Scientist: The target is aromatic-ring-hydroxylating dioxygenase subunit beta, from Pseudomonadota.

Target sequence: MMGIDYKVRDAVEALNLKYIRALDRRDMQGWLSTFDNPGTYVCIPKENEDRGLPIAYMLDDSYARLQDRVTQVTKIQPDAVEHYQPRHFTQVVDIRPLGGVNYRVETHFTVNYTPDNTGRTDVLATGTYVDEVVVNGEARFRSRRAVLDTNVVPRYVAYPI

Starting binder: SNGRPYPSPEEMEELLGRVEKYAKRLGIKPTQFLREKLTQAIQRFKHENGRLPEQADLEQFVEDYQKMQ

A model of the two together, with the target as the first chain:
Amino acid sequence: MMGIDYKVRDAVEALNLKYIRALDRRDMQGWLSTFDNPGTYVCIPKENEDRGLPIAYMLDDSYARLQDRVTQVTKIQPDAVEHYQPRHFTQVVDIRPLGGVNYRVETHFTVNYTPDNTGRTDVLATGTYVDEVVVNGEARFRSRRAVLDTNVVPRYVAYPI
Amino acid sequence: SNGRPYPSPEEMEELLGRVEKYAKRLGIKPTQFLREKLTQAIQRFKHENGRLPEQADLEQFVEDYQKMQ
């Protein structure tokens, strides 16, 4: 395979599956386990990303902030938010070596959602994950940037995209 | 703000400042989580209503945040 070791591609695909399975199950410890330490997560509109503006929907700029997000999400009062079932679909579109065990990965995503009270499936978000991934046997995120195609999500989003 | 479906970055910073100032007067710590919630709410409000949120709208966003805590 030109450019990328097949084992690296397999590790990246397994990492993405672990990530989206955790989120679709509301498993925040599973989500956290996909990150390396140090690790970061950002969810940001493309407009703000392209302009370098720190106006984000989620900004976890350290591993401690990732841990805080897990804690914060579990503290949300159940009757204060709309409940819905998320469903992630992803496709890796680029993997580039950055040197050593580090890789830049771009993955297209769509997240559908089905609110409990309506049963009507719609699109929650679509965009690109722009990642740095550490592959050392197992893959983990050094950084995941969920770049949304729009500035708006149709519901309050408490769980990571 | 001139026909944009979303607030401009300058409008976002101004509105976030106003609502965080309000939250501070209520004794609510202006955390990154509050800012994240408010950012989503402000952007959705203009998109849905065609106007920037006014002070009463911003205050409602803070009340919504408190219910989650």

Colleague: Every structure and effect discussed here comes from computation rather than measurement.

Scientist: The first mutant changes binder Tyr6 to Ile, Glu13 to Pro and Phe33 to Tyr. Tyr6 touches target Asn151 and Val152, Glu13 grazes Ile55, and Phe33 meets Asp68, Arg69 and Gln72. Is predicted binding stronger, weaker or unchanged?

Colleague: Predicted weaker. Ile6 has no lasting contact and Tyr33 keeps only target Gln72. Those losses probably outweigh Pro13 settling against target Ile55.

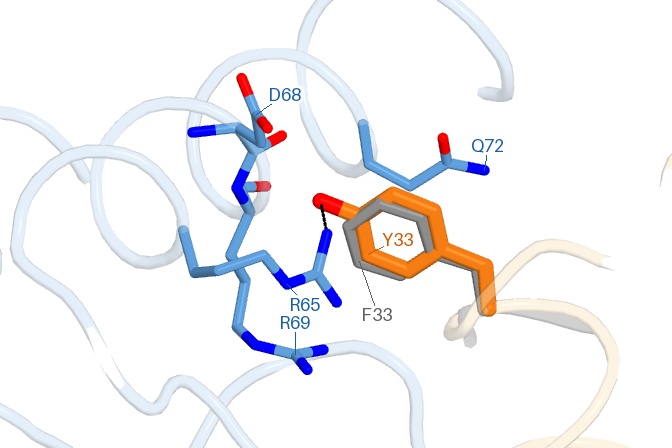
Binder Phe33 to Tyr, old side chain gray and new orange, with target Asp68, Arg69 and Gln72 in blue. The close-ups each come from a single predicted structure, whose polar contacts are dashed; the text counts only contacts that most of the models share.

Scientist: Binder Pro9 touches target Arg51 and Leu53, Lys37 touches Tyr156, and Gln40 hydrogen-bonds to the Val157 backbone. What's the likely effect of Pro9 to Ile, Lys37 to Gly and Gln40 to Ser?

Colleague: A large predicted loss, with no reliable bound arrangement. Glycine may loosen the second helix, and serine may be too short for that bond.

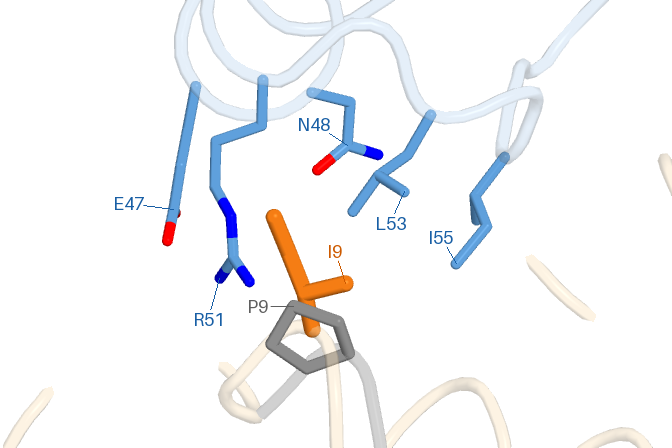
Binder Pro9 to Ile, with target Arg51 and Leu53.

Scientist: Might Glu36 to His with Arg44 to Lys be expected to bind more poorly? Binder Glu36 forms a salt bridge with target Arg69 and hydrogen-bonds to the Leu59 backbone, while Arg44 bonds to the target backbone at Val153 and Arg155.

Colleague: Yes, much poorer binding is expected, and placement is uncertain. Losing the negative charge facing target Arg69 is one plausible cause.

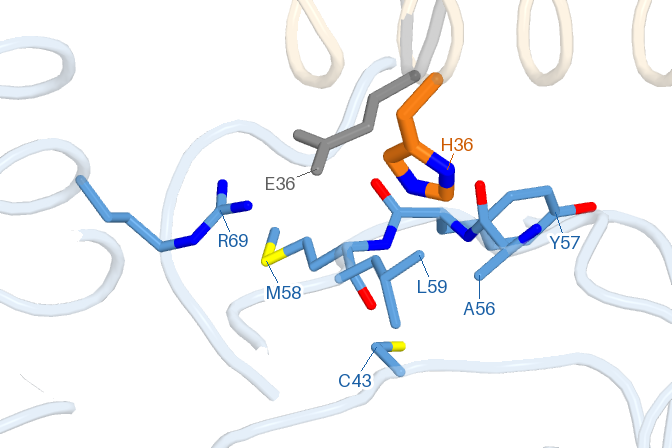
Binder Glu36 to His, overlaid on the earlier pose, with target Leu59 and Arg69.

Scientist: Binder Pro5 has no regular partner, and His47 touches target Val152. Would Pro5 to Tyr with His47 to Arg be predicted to hold more firmly?

Colleague: Yes, more firmly by prediction, so this becomes the template for further replacements. Tyr5 lies against target Asn151 and Val152 and hydrogen-bonds to the Asn151 backbone, while Arg47 stays on Val152. The added grip on this target loop probably helps.

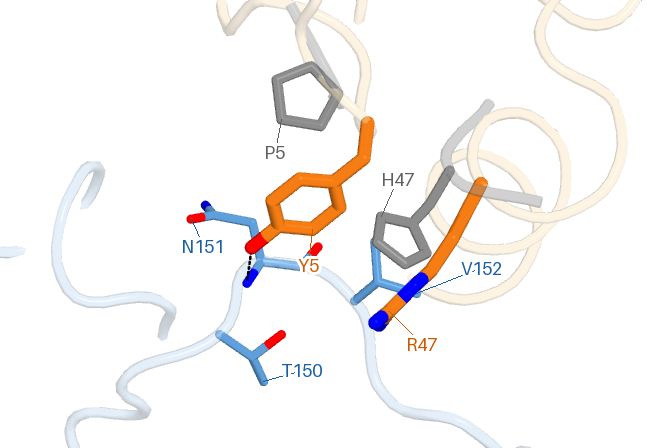
Binder Pro5 to Tyr and His47 to Arg, with target Asn151 and Val152.

Scientist: Binder Pro7 makes no lasting contact, while Arg44 bonds to the target backbone at Val153 and Arg155. Is Pro7 to Ala with Arg44 to Leu modelled as stronger, weaker or unchanged?

Colleague: Predicted stronger, and both join the template. Leu44 gives up those bonds but rests against target Pro154, Arg155 and Tyr156. Their rings and aliphatic portions may suit leucine, though Ala7 could contribute too.

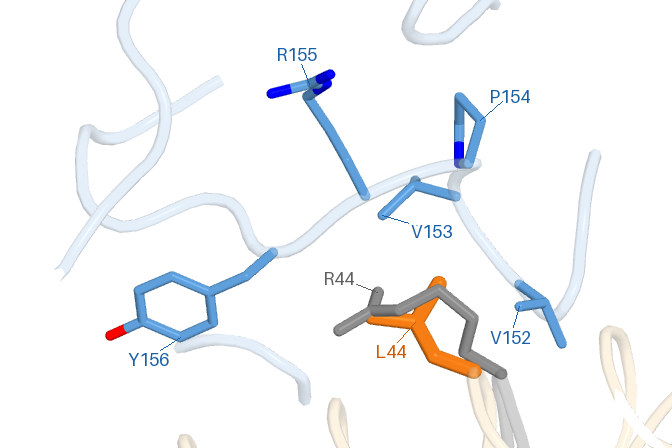
Binder Arg44 to Leu, with target Pro154, Arg155 and Tyr156.

Scientist: Binder Met12 touches target Ile55, and the backbone of binder Gln69 bonds to target Gln77. What should Met12 to Tyr with Gln69 to Thr do?

Colleague: A large loss in binding is predicted. Tyr12 still reaches Ile55, but Thr69 disengages and binder Tyr5 loses contacts with the target loop. Both ends of the binder seem disturbed.

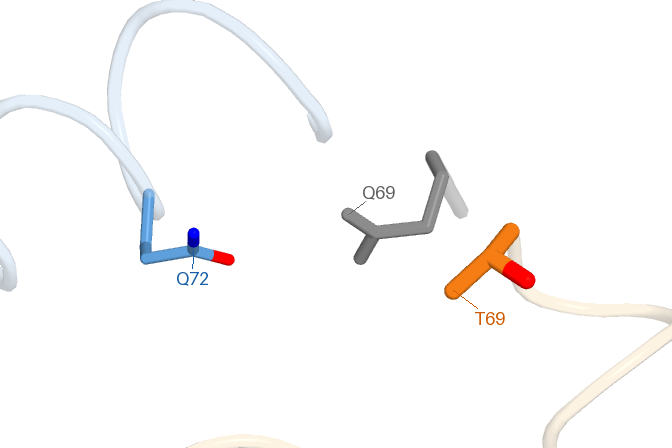
Binder Gln69 to Thr, with target Gln72.

Scientist: Might Phe33 to Tyr with Gln40 to Tyr be expected to weaken binding? Binder Phe33 now touches target Gln72, and Gln40 lies against target Tyr57 and Tyr156 while bonding to Val157.

Colleague: Yes, far weaker binding is expected. Tyr33 keeps Gln72, and Tyr40 touches target Tyr57 and Val153 but loses the backbone bond. Its ring may fit poorly, since binder Leu44 also loses contacts.

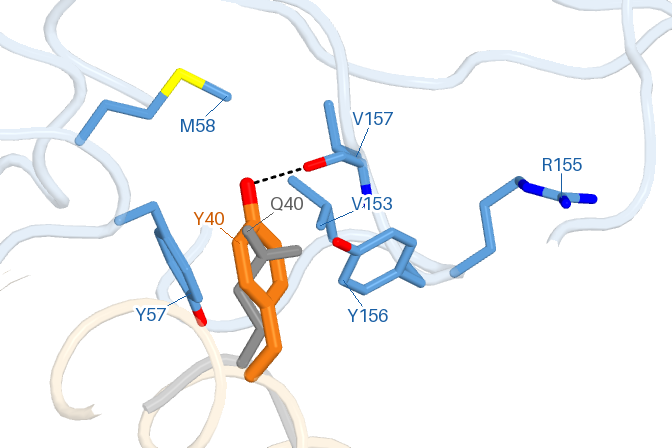
Binder Gln40 to Tyr, with target Tyr57, Val153 and Val157.

Scientist: Starting from those same contacts, would Phe33 to Tyr with Gln40 to Asp be predicted to grip more firmly than the template?

Colleague: No, less firmly by prediction, though the drop is smaller. Asp40 retains target Tyr57, Tyr156 and the Val157 bond. Only position 40 separates these two mutants, suggesting that a compact side chain keeping that bond is better tolerated.

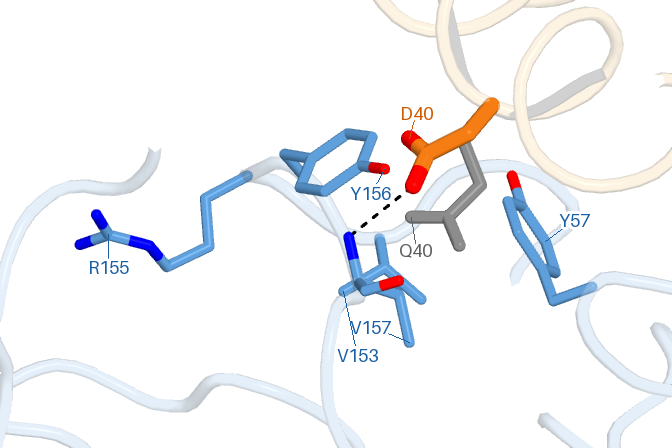
Binder Gln40 to Asp, with target Tyr57, Tyr156 and Val157.

Scientist: Binder Pro9, Gln40 and Gln43 contact target Leu53, Val157 and Val152, respectively. How would you class Pro9 to Asn, Gln40 to Leu and Gln43 to Met together?

Colleague: Predicted much weaker, with no convincing placement. Leucine's side chain cannot hydrogen-bond to Val157, which may be part of the cause.

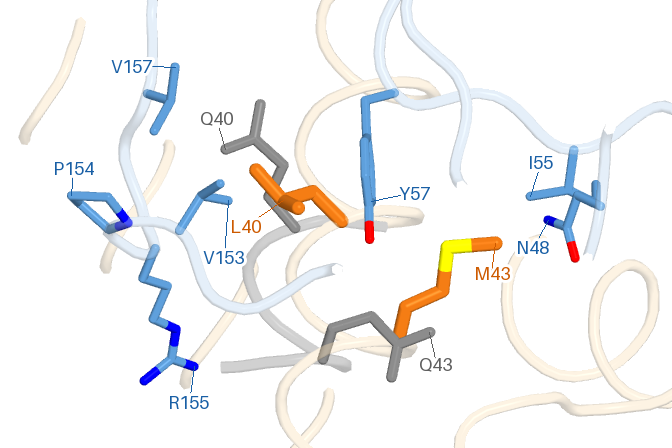
Binder Gln40 to Leu and Gln43 to Met, with target Tyr57, Val153 and Val157.

Scientist: Binder Glu36 pairs with target Arg69, and binder Gln69 bonds to target Gln77. What's the likely effect of Glu36 to Phe with Gln69 to Lys?

Colleague: A large computed loss, leaving the contacts uncertain. Phenylalanine can supply neither glutamate's charge nor its hydrogen bond, which probably matters.

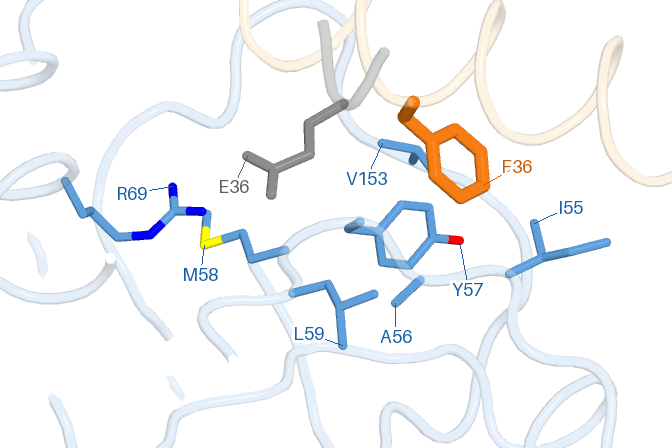
Binder Glu36 to Phe, with target Tyr57, Leu59 and Arg69.

Scientist: Might a mutant with Tyr6 to Gln, Gln40 to Met and Met68 to Gln be expected to bind more poorly? Binder Tyr6 bonds to target Glu47, and binder Gln40 bonds to target Val157. Met68 nestles against target Ile76, Ala80 and Tyr156, with a backbone bond to Gln77.

Colleague: Yes, much poorer binding is expected. Gln6 bonds to target Asn151, but Met40 packs without the Val157 bond and Gln68 only brushes Gln77. Several anchors appear to weaken together.

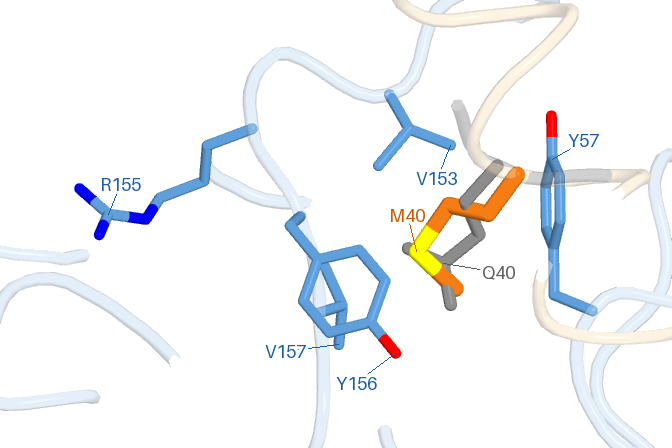
Binder Gln40 to Met, with target Tyr57, Tyr156 and Val157.

Scientist: Binder Tyr5 bonds to target Asn151, Arg47 now bonds to the Val152 backbone, and Ala7 has no steady partner. Would reverting Tyr5 to Pro, Ala7 to Pro and Arg47 to His tighten the modelled hold?

Colleague: No, the predicted hold is far looser. Pro5 disengages, and His47 touches Val152 without bonding. Leu44 remains, so it apparently cannot sustain the template's advantage alone.

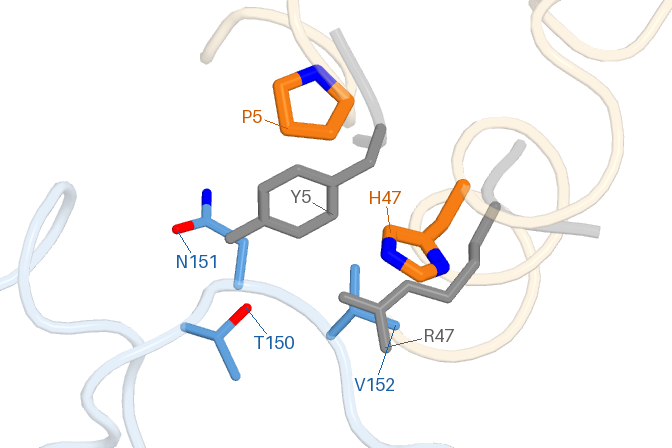
Binder Tyr5 to Pro and Arg47 to His, with target Asn151 and Val152.

Scientist: Binder Gln32 touches target Leu59 and Arg65, near Glu36's bonds to Leu59 and Arg69. Is Gln32 to Phe with Glu36 to Leu computed to be stronger, weaker or unchanged?

Colleague: Predicted much weaker, with no dependable pose. Two nonpolar side chains may leave the target's arginines and backbone poorly satisfied.

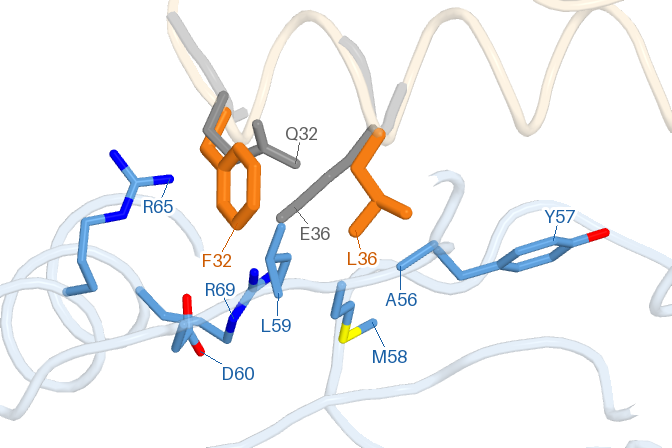
Binder Glu36 to Leu and Gln32 to Phe, overlaid on the earlier pose, with target Leu59, Arg65 and Arg69.

Scientist: Binder Lys37 and Met68 both touch target Tyr156, and Met68 also meets Ile76 and Ala80. What should Lys37 to Trp with Met68 to Leu do?

Colleague: No real change is predicted, so the template stays. Trp37 keeps Tyr156, while Leu68 retains only the backbone bond to target Gln77. Binder Phe33 regains target Asp68 and Arg69, so gains and losses may cancel.

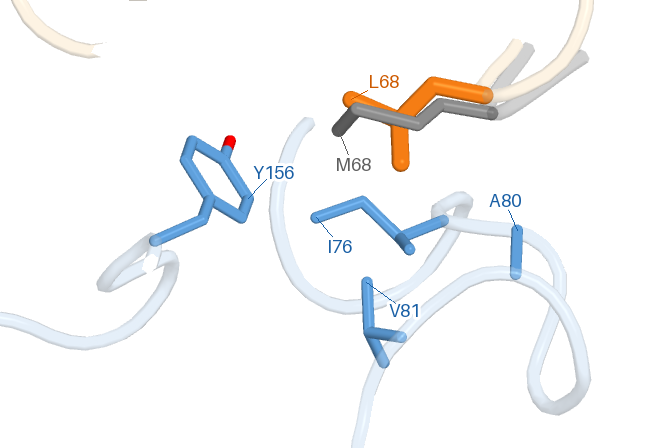
Binder Met68 to Leu, with target Ile76, Ala80 and Tyr156.

Scientist: Might a mutant with Lys37 to Trp, Thr39 to Ile and Tyr65 to Phe be predicted to bind more poorly? Binder Lys37 touches target Tyr156, Thr39 skims target Ile55 and Ala56, and Tyr65 makes no lasting contact.

Colleague: No, better binding is expected, and all three enter the template. Trp37 rests on target Tyr156, Ile39 on Ile55 and Tyr57, and Phe65 grazes Gln72. Fuller nonpolar packing is a plausible reason, though no single replacement can take the credit.

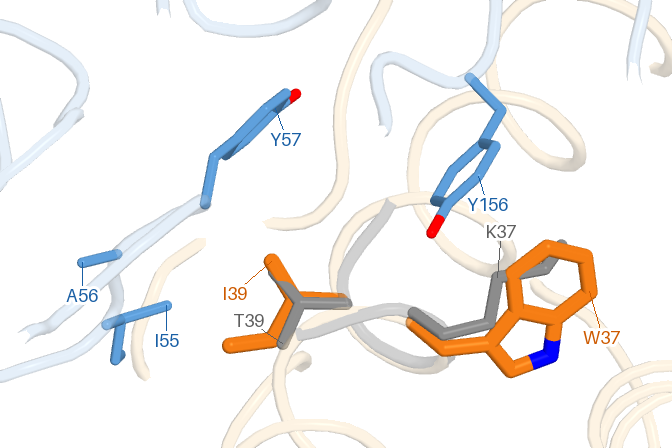
Binder Thr39 to Ile and Lys37 to Trp, with target Ile55, Tyr57 and Tyr156.

Scientist: Binder Glu36 still pairs with target Arg69, and Met68 sits against target Ile76, Ala80 and Tyr156. Would Glu36 to Tyr with Met68 to Tyr be expected to hold more firmly?

Colleague: No, far less firmly by prediction, and no trustworthy pose emerges. Every mutant lacking Glu36 behaves this way, which suggests its charge matters, although it never changes alone.

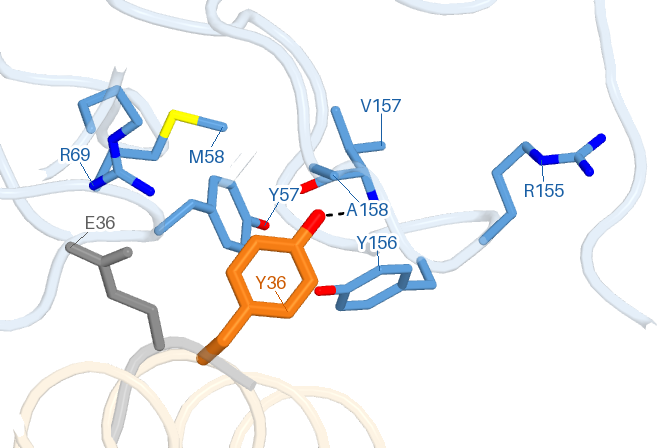
Binder Glu36 to Tyr, with target Tyr57, Met58 and Arg69.

Scientist: Binder Trp37, Gln40 and Leu44 all touch target Tyr156. Where are Trp37 to Met, Gln40 to Phe and Leu44 to Ile predicted to fall: stronger, weaker or unchanged?

Colleague: Predicted much weaker, with the contacts unresolved. Phe40 lacks a group to bond to target Val157, and reshaping three neighbours may spoil the fit.

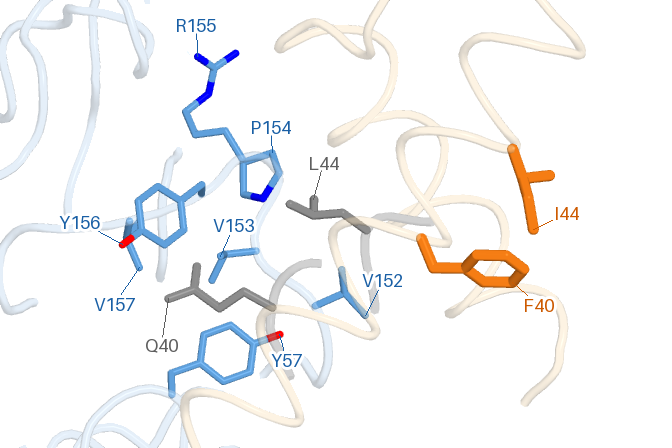
Binder Gln40 to Phe and Leu44 to Ile, overlaid on the earlier pose, with target Pro154, Tyr156 and Val157.

Scientist: Binder Tyr5 now bonds to target Thr150 and Asn151, while Lys29 has no regular partner. What's the likely effect of Tyr5 to Pro with Lys29 to Glu?

Colleague: A predicted loss in binding. Neither new residue engages steadily, and binder Tyr6 and Arg47 lose their bonds to target Glu47 and Val152. Tyr5 may organize this region, though the charge reversal could also contribute.

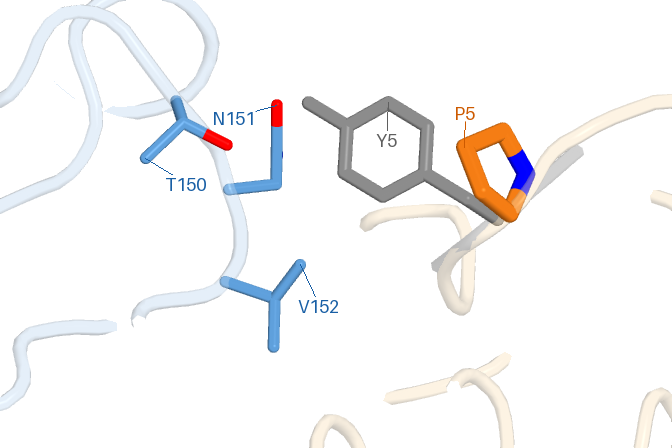
Binder Tyr5 to Pro, with target Thr150, Asn151 and Val152.

Scientist: Which design comes out best overall?

Colleague: The one carrying Pro5 to Tyr, Pro7 to Ala, Lys37 to Trp, Thr39 to Ile, Arg44 to Leu, His47 to Arg and Tyr65 to Phe. It is predicted to bind far better than the start, with a confidently modelled interface.

Final binder: SNGRYYASPEEMEELLGRVEKYAKRLGIKPTQFLREWLIQAIQLFKRENGRLPEQADLEQFVEDFQKMQ

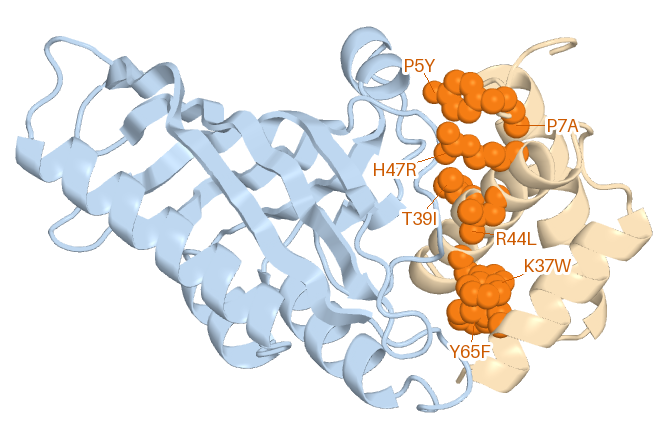
The final complex, with the target pale blue, the binder pale orange and side chains that differ from the start as orange spheres.

Scientist: So what does this target want from a binder?

Colleague: The predictions favor two polar anchors on the binder's second helix: Glu36 for target Arg69 and the Leu59 backbone, and Gln40 for the Val157 backbone. Around them they favor nonpolar side chains: Phe33 against the target helix bearing Gln72, Trp37 and Leu44 against target Tyr156, and Ile39 against target Ile55 and Tyr57.

At the edges, they favor side chains that both pack and hydrogen-bond, with binder Tyr5, Tyr6 and Arg47 around target Asn151 and Val152, plus a tail whose backbone reaches target Gln77. They argue against removing the charge at binder position 36, putting aromatic or nonpolar residues at 40, or returning proline to 5. These preferences are inferred from mutants that each carry several replacements.